# Designing a minibinder against MraZ

The site on MraZ, a transcriptional regulator from Actinomycetota, poses a problem of mixed chemistry. It spans helical surface and neighboring strands, with nonpolar and aromatic side chains lying among acids and bases. Covering such a surface displaces water from all of them, so a binder has to match both its shape and its polarity.

The target sequence: MQQTRLFGTYEHTVDDRGRVTLPAEFREHFAGGAVLARLPIQPLCVMVFSEDDWRAYEERYIDSLNTYDNFEDDWDSRFIFARMSQCVPDKQGRVSLVQAKISDGLELTGKVAILGNRNRLEIWNPATLSVEMDKYYRRKAKREAERETDHES

The starting design, a 66-residue helical minibinder: SRAEIESLKEQMREAKRAGNKLAFYELAPEALRAARKIAASSDMSSDEAAQVQFNVIEEIFEIVNQ

Every structure and outcome here comes from computational prediction of the interface, not from measurement. Each trial alters the parent, the best design so far, and is compared with it. Substitutions always refer to the binder, which meets the target with helices 2 and 3.

## Trial 1: L22M

Honestly, the L22M mutant looks like a wash in the prediction. Leucine, on helix 2, rests against target A141 and E144, while methionine lies against E144 and A145. One nonpolar side chain apparently stands in for another. The parent keeps L22.

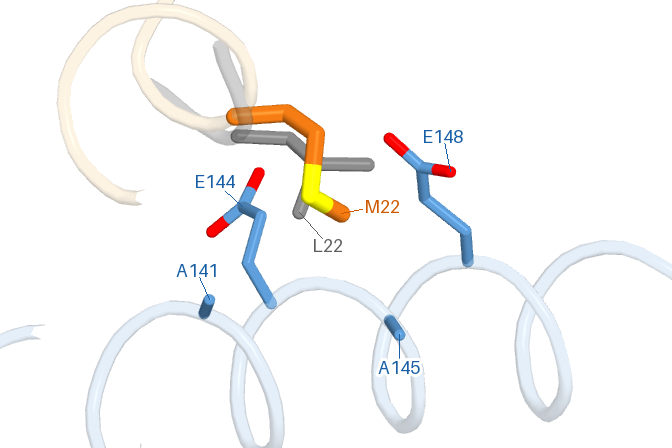
L22M, with the old side chain in gray, the new one in orange, and target A141, E144, A145 and E148 in blue. Each close-up shows one of several predicted models, with close polar atoms joined by dashes; some don't hold up in repeat predictions, and the text doesn't count them.

## Trial 2: I60E

As far as predicted binding goes, I60E is highly detrimental. In the parent, this helix 3 isoleucine sits against target M133 and Y137. The variant cannot be placed reliably, so its contacts are unknown. A likely cause is the cost of stripping water from a carboxylate beside largely nonpolar groups. I60 stays.

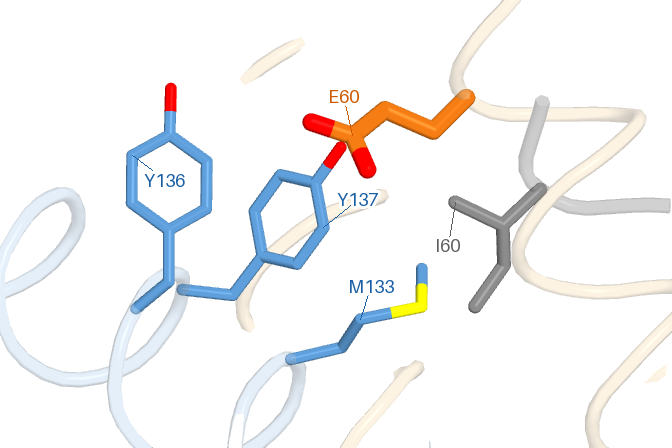
I60E laid onto the parent's pose, with target M133, Y136 and Y137.

## Trial 3: L32V and Q51H

In this binder, L32V with Q51H sharply reduces predicted binding. On helix 2, leucine spans target S130, M133 and D134, whereas valine reaches only S130. On helix 3, glutamine hydrogen-bonds to target E11 and K111, whereas histidine keeps only E11 as a partner. Binder R36 also loses its hydrogen bonds to target S130. Either substitution could be responsible, and neither is kept.

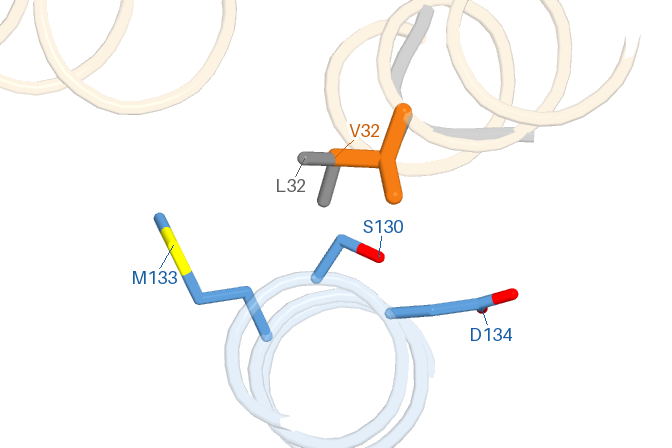
L32V with target S130, M133 and D134.

## Trial 4: R36I

Owing to R36I, the modelled complex weakens greatly. This helix 2 arginine forms a salt bridge with target D134, touches V131, and hydrogen-bonds to the side chain and backbone of S130. Isoleucine merely leans on S130. The lost polar bonds probably outweigh a new contact between binder Q53 and target P126. R36 is retained.

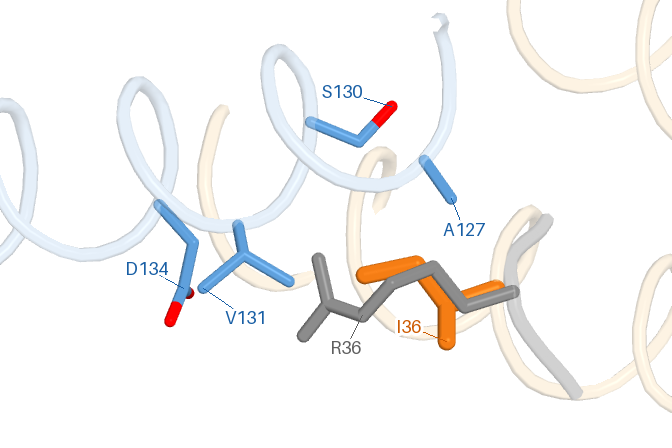
R36I with target A127, S130, V131 and D134.

## Trial 5: Y25R

Applied to this binder, Y25R is predicted to be very harmful to binding. The helix 2 tyrosine lies across target Y137, K140, A141 and E144, and no dependable arrangement emerges for the variant. Arginine lacks the aromatic ring and would bring positive charge near target K140, either of which may matter. Y25 stays.

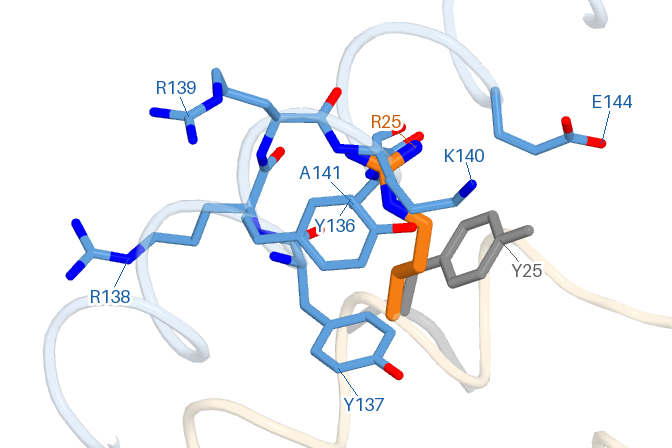
Y25R laid onto the parent's pose, with target Y136, Y137, R138, R139, K140, A141 and E144.

## Trial 6: A28Q and F54R

The mutant carrying A28Q and F54R looks like a long step backward in the prediction. Binder A28, on helix 2, touches target Y137, while binder F54, on helix 3, covers target strand residues T9, Y10, E11 and A113. The variant's placement is uncertain. Glutamine may crowd the tyrosine, or arginine may fit the strands poorly, but the effects cannot be separated. Both are discarded.

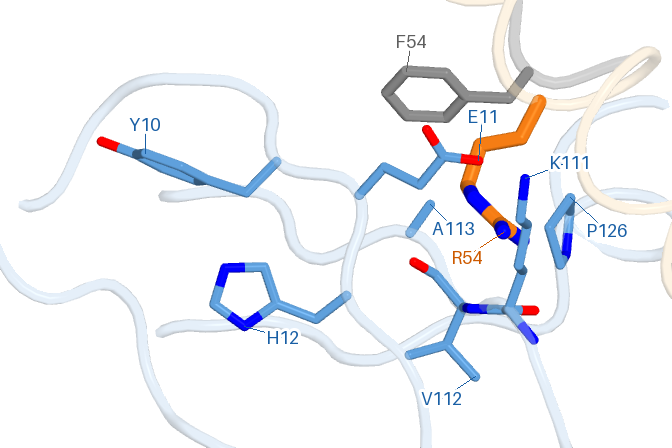
F54R laid onto the parent's pose, with target Y10, E11, H12, K111, V112, A113 and P126.

## Trial 7: L22E

As far as binding the target goes, L22E is predicted to be severely detrimental. Leucine contacts target A141 and E144, but with glutamate the binder has no trustworthy position. Since methionine is tolerated here, charge is the likelier problem: an acid would face target E144 and could be repelled. The parent is unchanged.

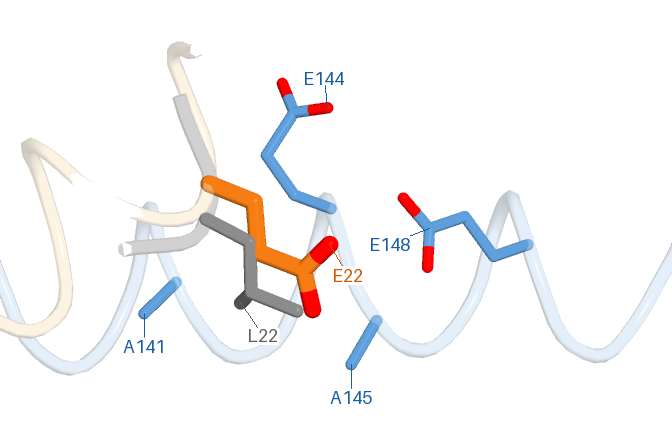
L22E with target A141, E144, A145 and E148.

## Trial 8: K37E and Q51S

In this binder, K37E with Q51S boosts predicted binding. Position 37, on helix 2, makes no lasting target contact with either charge. Serine at 51 preserves glutamine's hydrogen bonds to target E11 and K111. Elsewhere, binder D47 gains a hydrogen bond to the target K111 backbone, and binder R33 loses its salt bridge with target D134.

The shorter serine may let helix 3 settle against the strands, although neither substitution can be credited alone. Both enter the new parent.

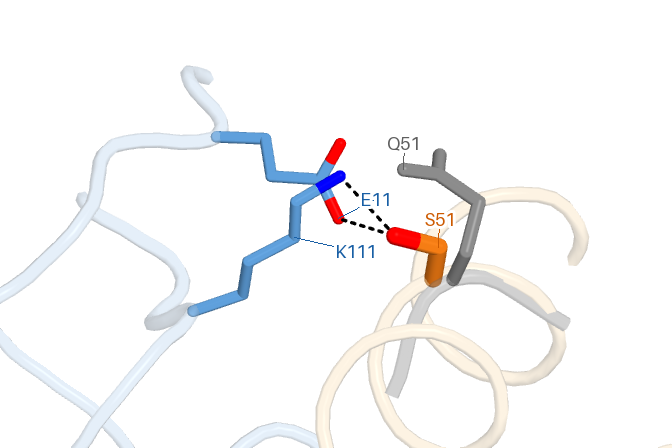
Q51S with target E11 and K111.

## Trial 9: E58A

Owing to E58A, the modelled complex strengthens. Glutamate on helix 3 presses against target T9, which alanine only grazes. Less contact can therefore be better, perhaps because the carboxylate gives up some water without gaining a hydrogen bond or salt bridge to the target. Alanine also suits a helix. E58A is carried forward.

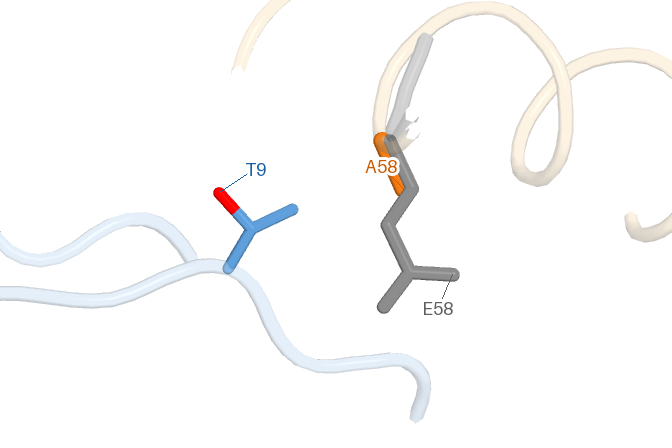
E58A with target T9.

## Trial 10: E26L and P29A

Applied together, E26L and P29A are predicted to be neutral for binding. On helix 2, leucine makes fuller contact with target A141 than glutamate does, while alanine keeps proline's contact with target R138 but loses Y137.

Binder E30 gains a salt bridge to target R138, and binder L32 and R36 add contacts, but binder F24, I57 and I60 give some up. The changes appear to cancel, and neither substitution is kept.

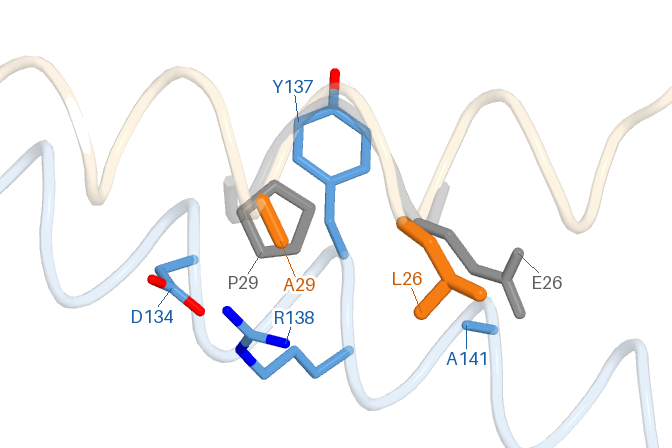
P29A and E26L with target D134, Y137, R138 and A141.

## Trial 11: A23R

The A23R mutant looks like a wash for predicted binding. Neither alanine nor arginine at this helix 2 position engages the target consistently, which probably explains why the added bulk and charge matter so little. The parent keeps A23.

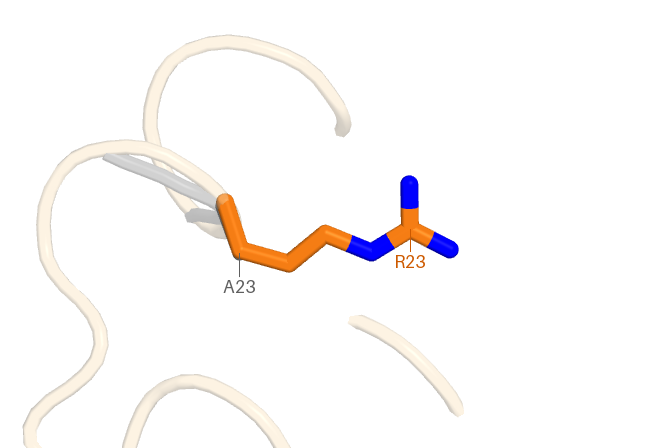
A23R, with no target residue close enough to be drawn.

## Trial 12: P29A

As far as computed binding goes, P29A alone is neutral. Proline rests on target Y137 and R138, whereas alanine just brushes these and D134. Binder L32 and R36 gain contacts, while binder I57 loses target P126 and binder I60 loses target M133. Replacing a proline often helps a helix, but here it seems only to redistribute contact. P29 stays.

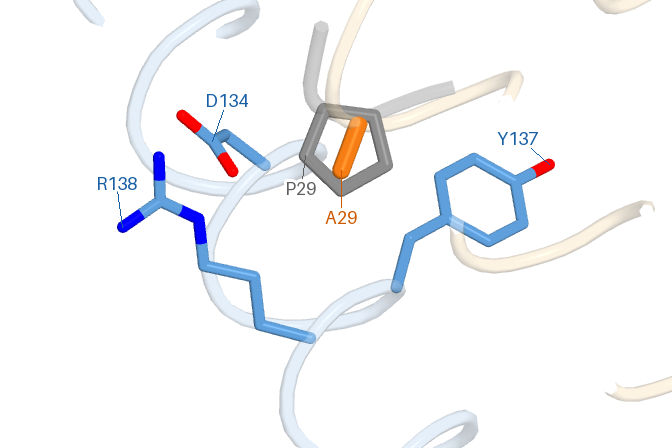
P29A with target D134, Y137 and R138.

## Trial 13: I5V and Q53V

In this binder, I5V with Q53V does not appreciably alter predicted binding. Position 5, on helix 1, has no regular target partner before or after. At 53, on helix 3, contact moves from target A127 to P126. Binder R36 also picks up target V131 and a hydrogen bond to the S130 backbone, without evident benefit. Neither substitution is adopted.

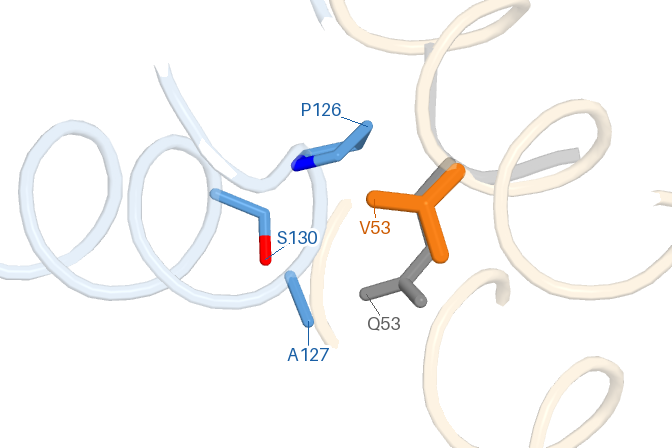
Q53V with target P126, A127 and S130.

## Trial 14: Y25M and F61Y

Owing to Y25M and F61Y, the complex is expected to weaken. Methionine at 25 retains the contacts with target Y137, K140, A141 and E144. On helix 3, F61 reaches target T9, L115 and M133, but tyrosine there meets G8 and T9. Its hydroxyl may be unwelcome beside the nonpolar L115 and M133, though losing the ring at 25 could also cost something. Both are dropped.

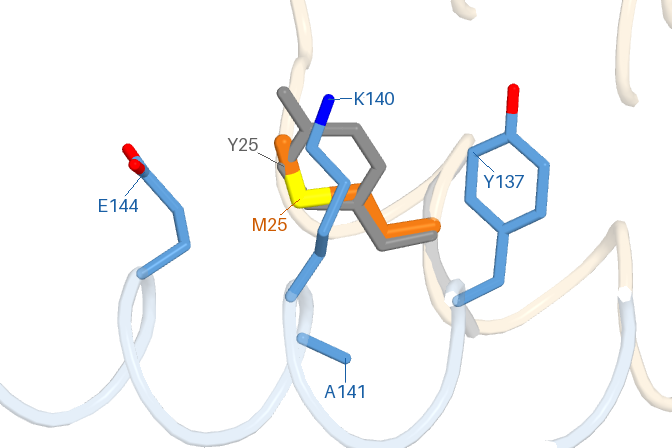
Y25M with target Y137, K140, A141 and E144.

## Trial 15: R33G and A58I

Applied to this binder, R33G with A58I is predicted to be detrimental to binding. Position 33, on helix 2, has no persistent target contact in parent or variant. Isoleucine at 58 meets target T9 more fully than alanine, and binder R36 adds contact with target D134, so the contacts do not explain the loss. Glycine may destabilize the helix, or bulk at 58 may be unfavorable. The parent stands.

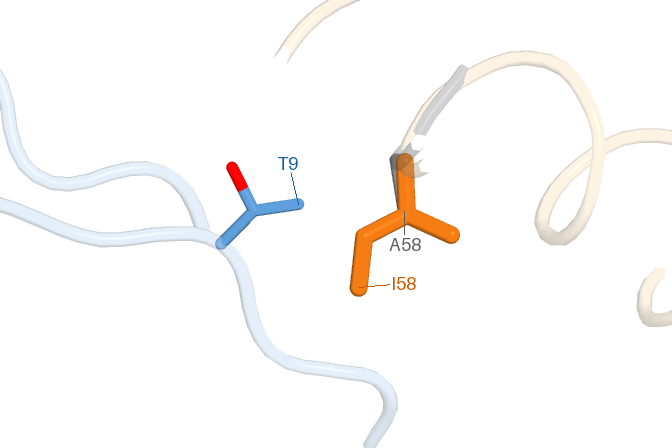
A58I with target T9.

## Trial 16: I60V

Honestly, the I60V mutant looks like an even trade in the prediction. Valine touches target M133 and Y137 just as isoleucine does. Set beside I60E, this suggests that nonpolar character matters more here than exact size. I60 remains.

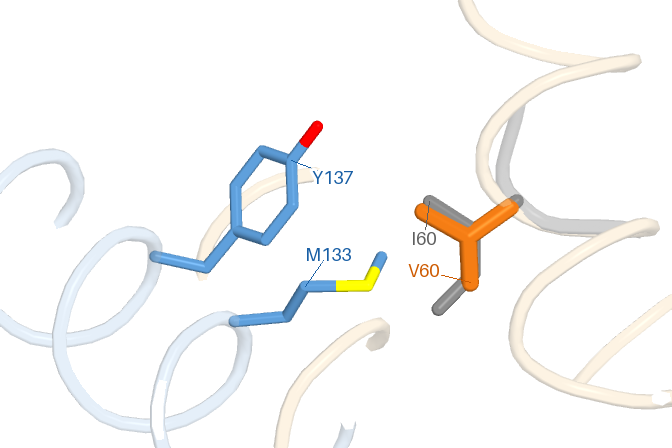
I60V with target M133 and Y137.

## Trial 17: F54I

As far as predicted binding goes, F54I is detrimental. Isoleucine keeps phenylalanine's contacts with target E11 and A113 and adds P126, but loses T9 and Y10. Binder A58 takes over from binder F61 against T9, binder I57 leaves P126, and binder D47 loses its hydrogen bond to the target K111 backbone. A flat ring probably seats helix 3 on the strands better than a branched chain. F54 stays.

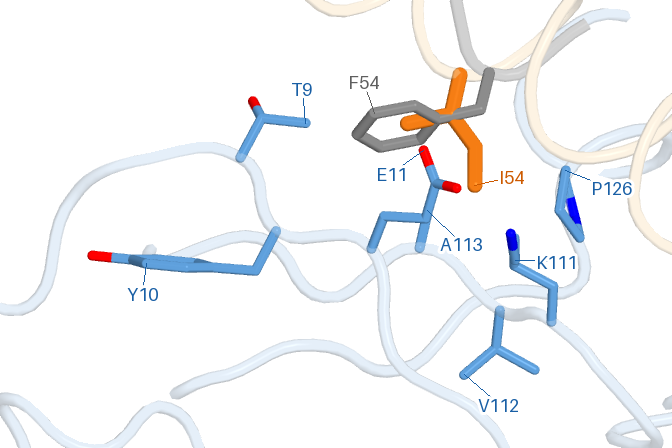
F54I with target T9, Y10, E11, K111, V112, A113 and P126.

## The final design: K37E, Q51S and E58A

The best design is the parent established in trial 9. It is predicted to bind far better than the starting design, and its interface is modelled with confidence.

Its sequence: SRAEIESLKEQMREAKRAGNKLAFYELAPEALRAAREIAASSDMSSDEAASVQFNVIAEIFEIVNQ

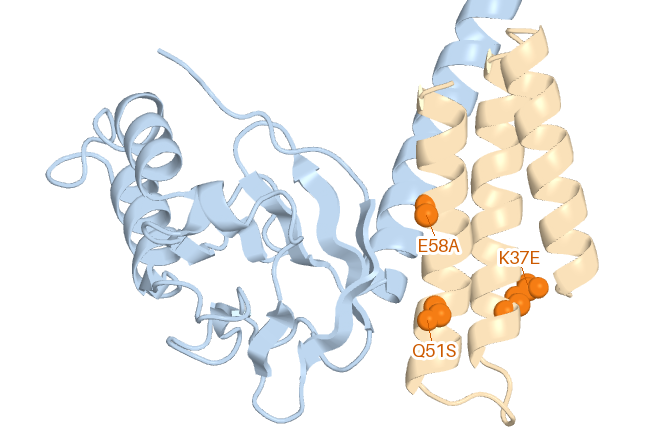
The final complex, with the target in pale blue, the binder in pale orange, and the side chains changed by K37E, Q51S and E58A as orange spheres.

## What this target wants from a binder

Along binder helix 2, the predictions favor uncharged side chains covering the target's helical surface: leucine or methionine at 22, tyrosine at 25, and probably leucine at 32. They also favor arginine at 36, where it can hydrogen-bond to target S130 and pair with D134.

Along helix 3, they favor phenylalanine at 54 over the target strands, and isoleucine or valine at 60 against target M133 and Y137. Binder I57 and F61 complete the nonpolar cover of M133, although 57 is never varied and 61 changes only in a pair. Alanine is preferred to glutamate at 58. Serine at 51 offers a hydrogen bond to target E11, with its benefit seen only alongside K37E.

The predictions argue against acids at binder positions 22 and 60, arginine at 25, and isoleucine at 36 or 54. Positions 5, 23, 26, 29 and 53 tolerate the substitutions tried. Overall, they favor matching each side chain to the local chemistry over simply adding contact.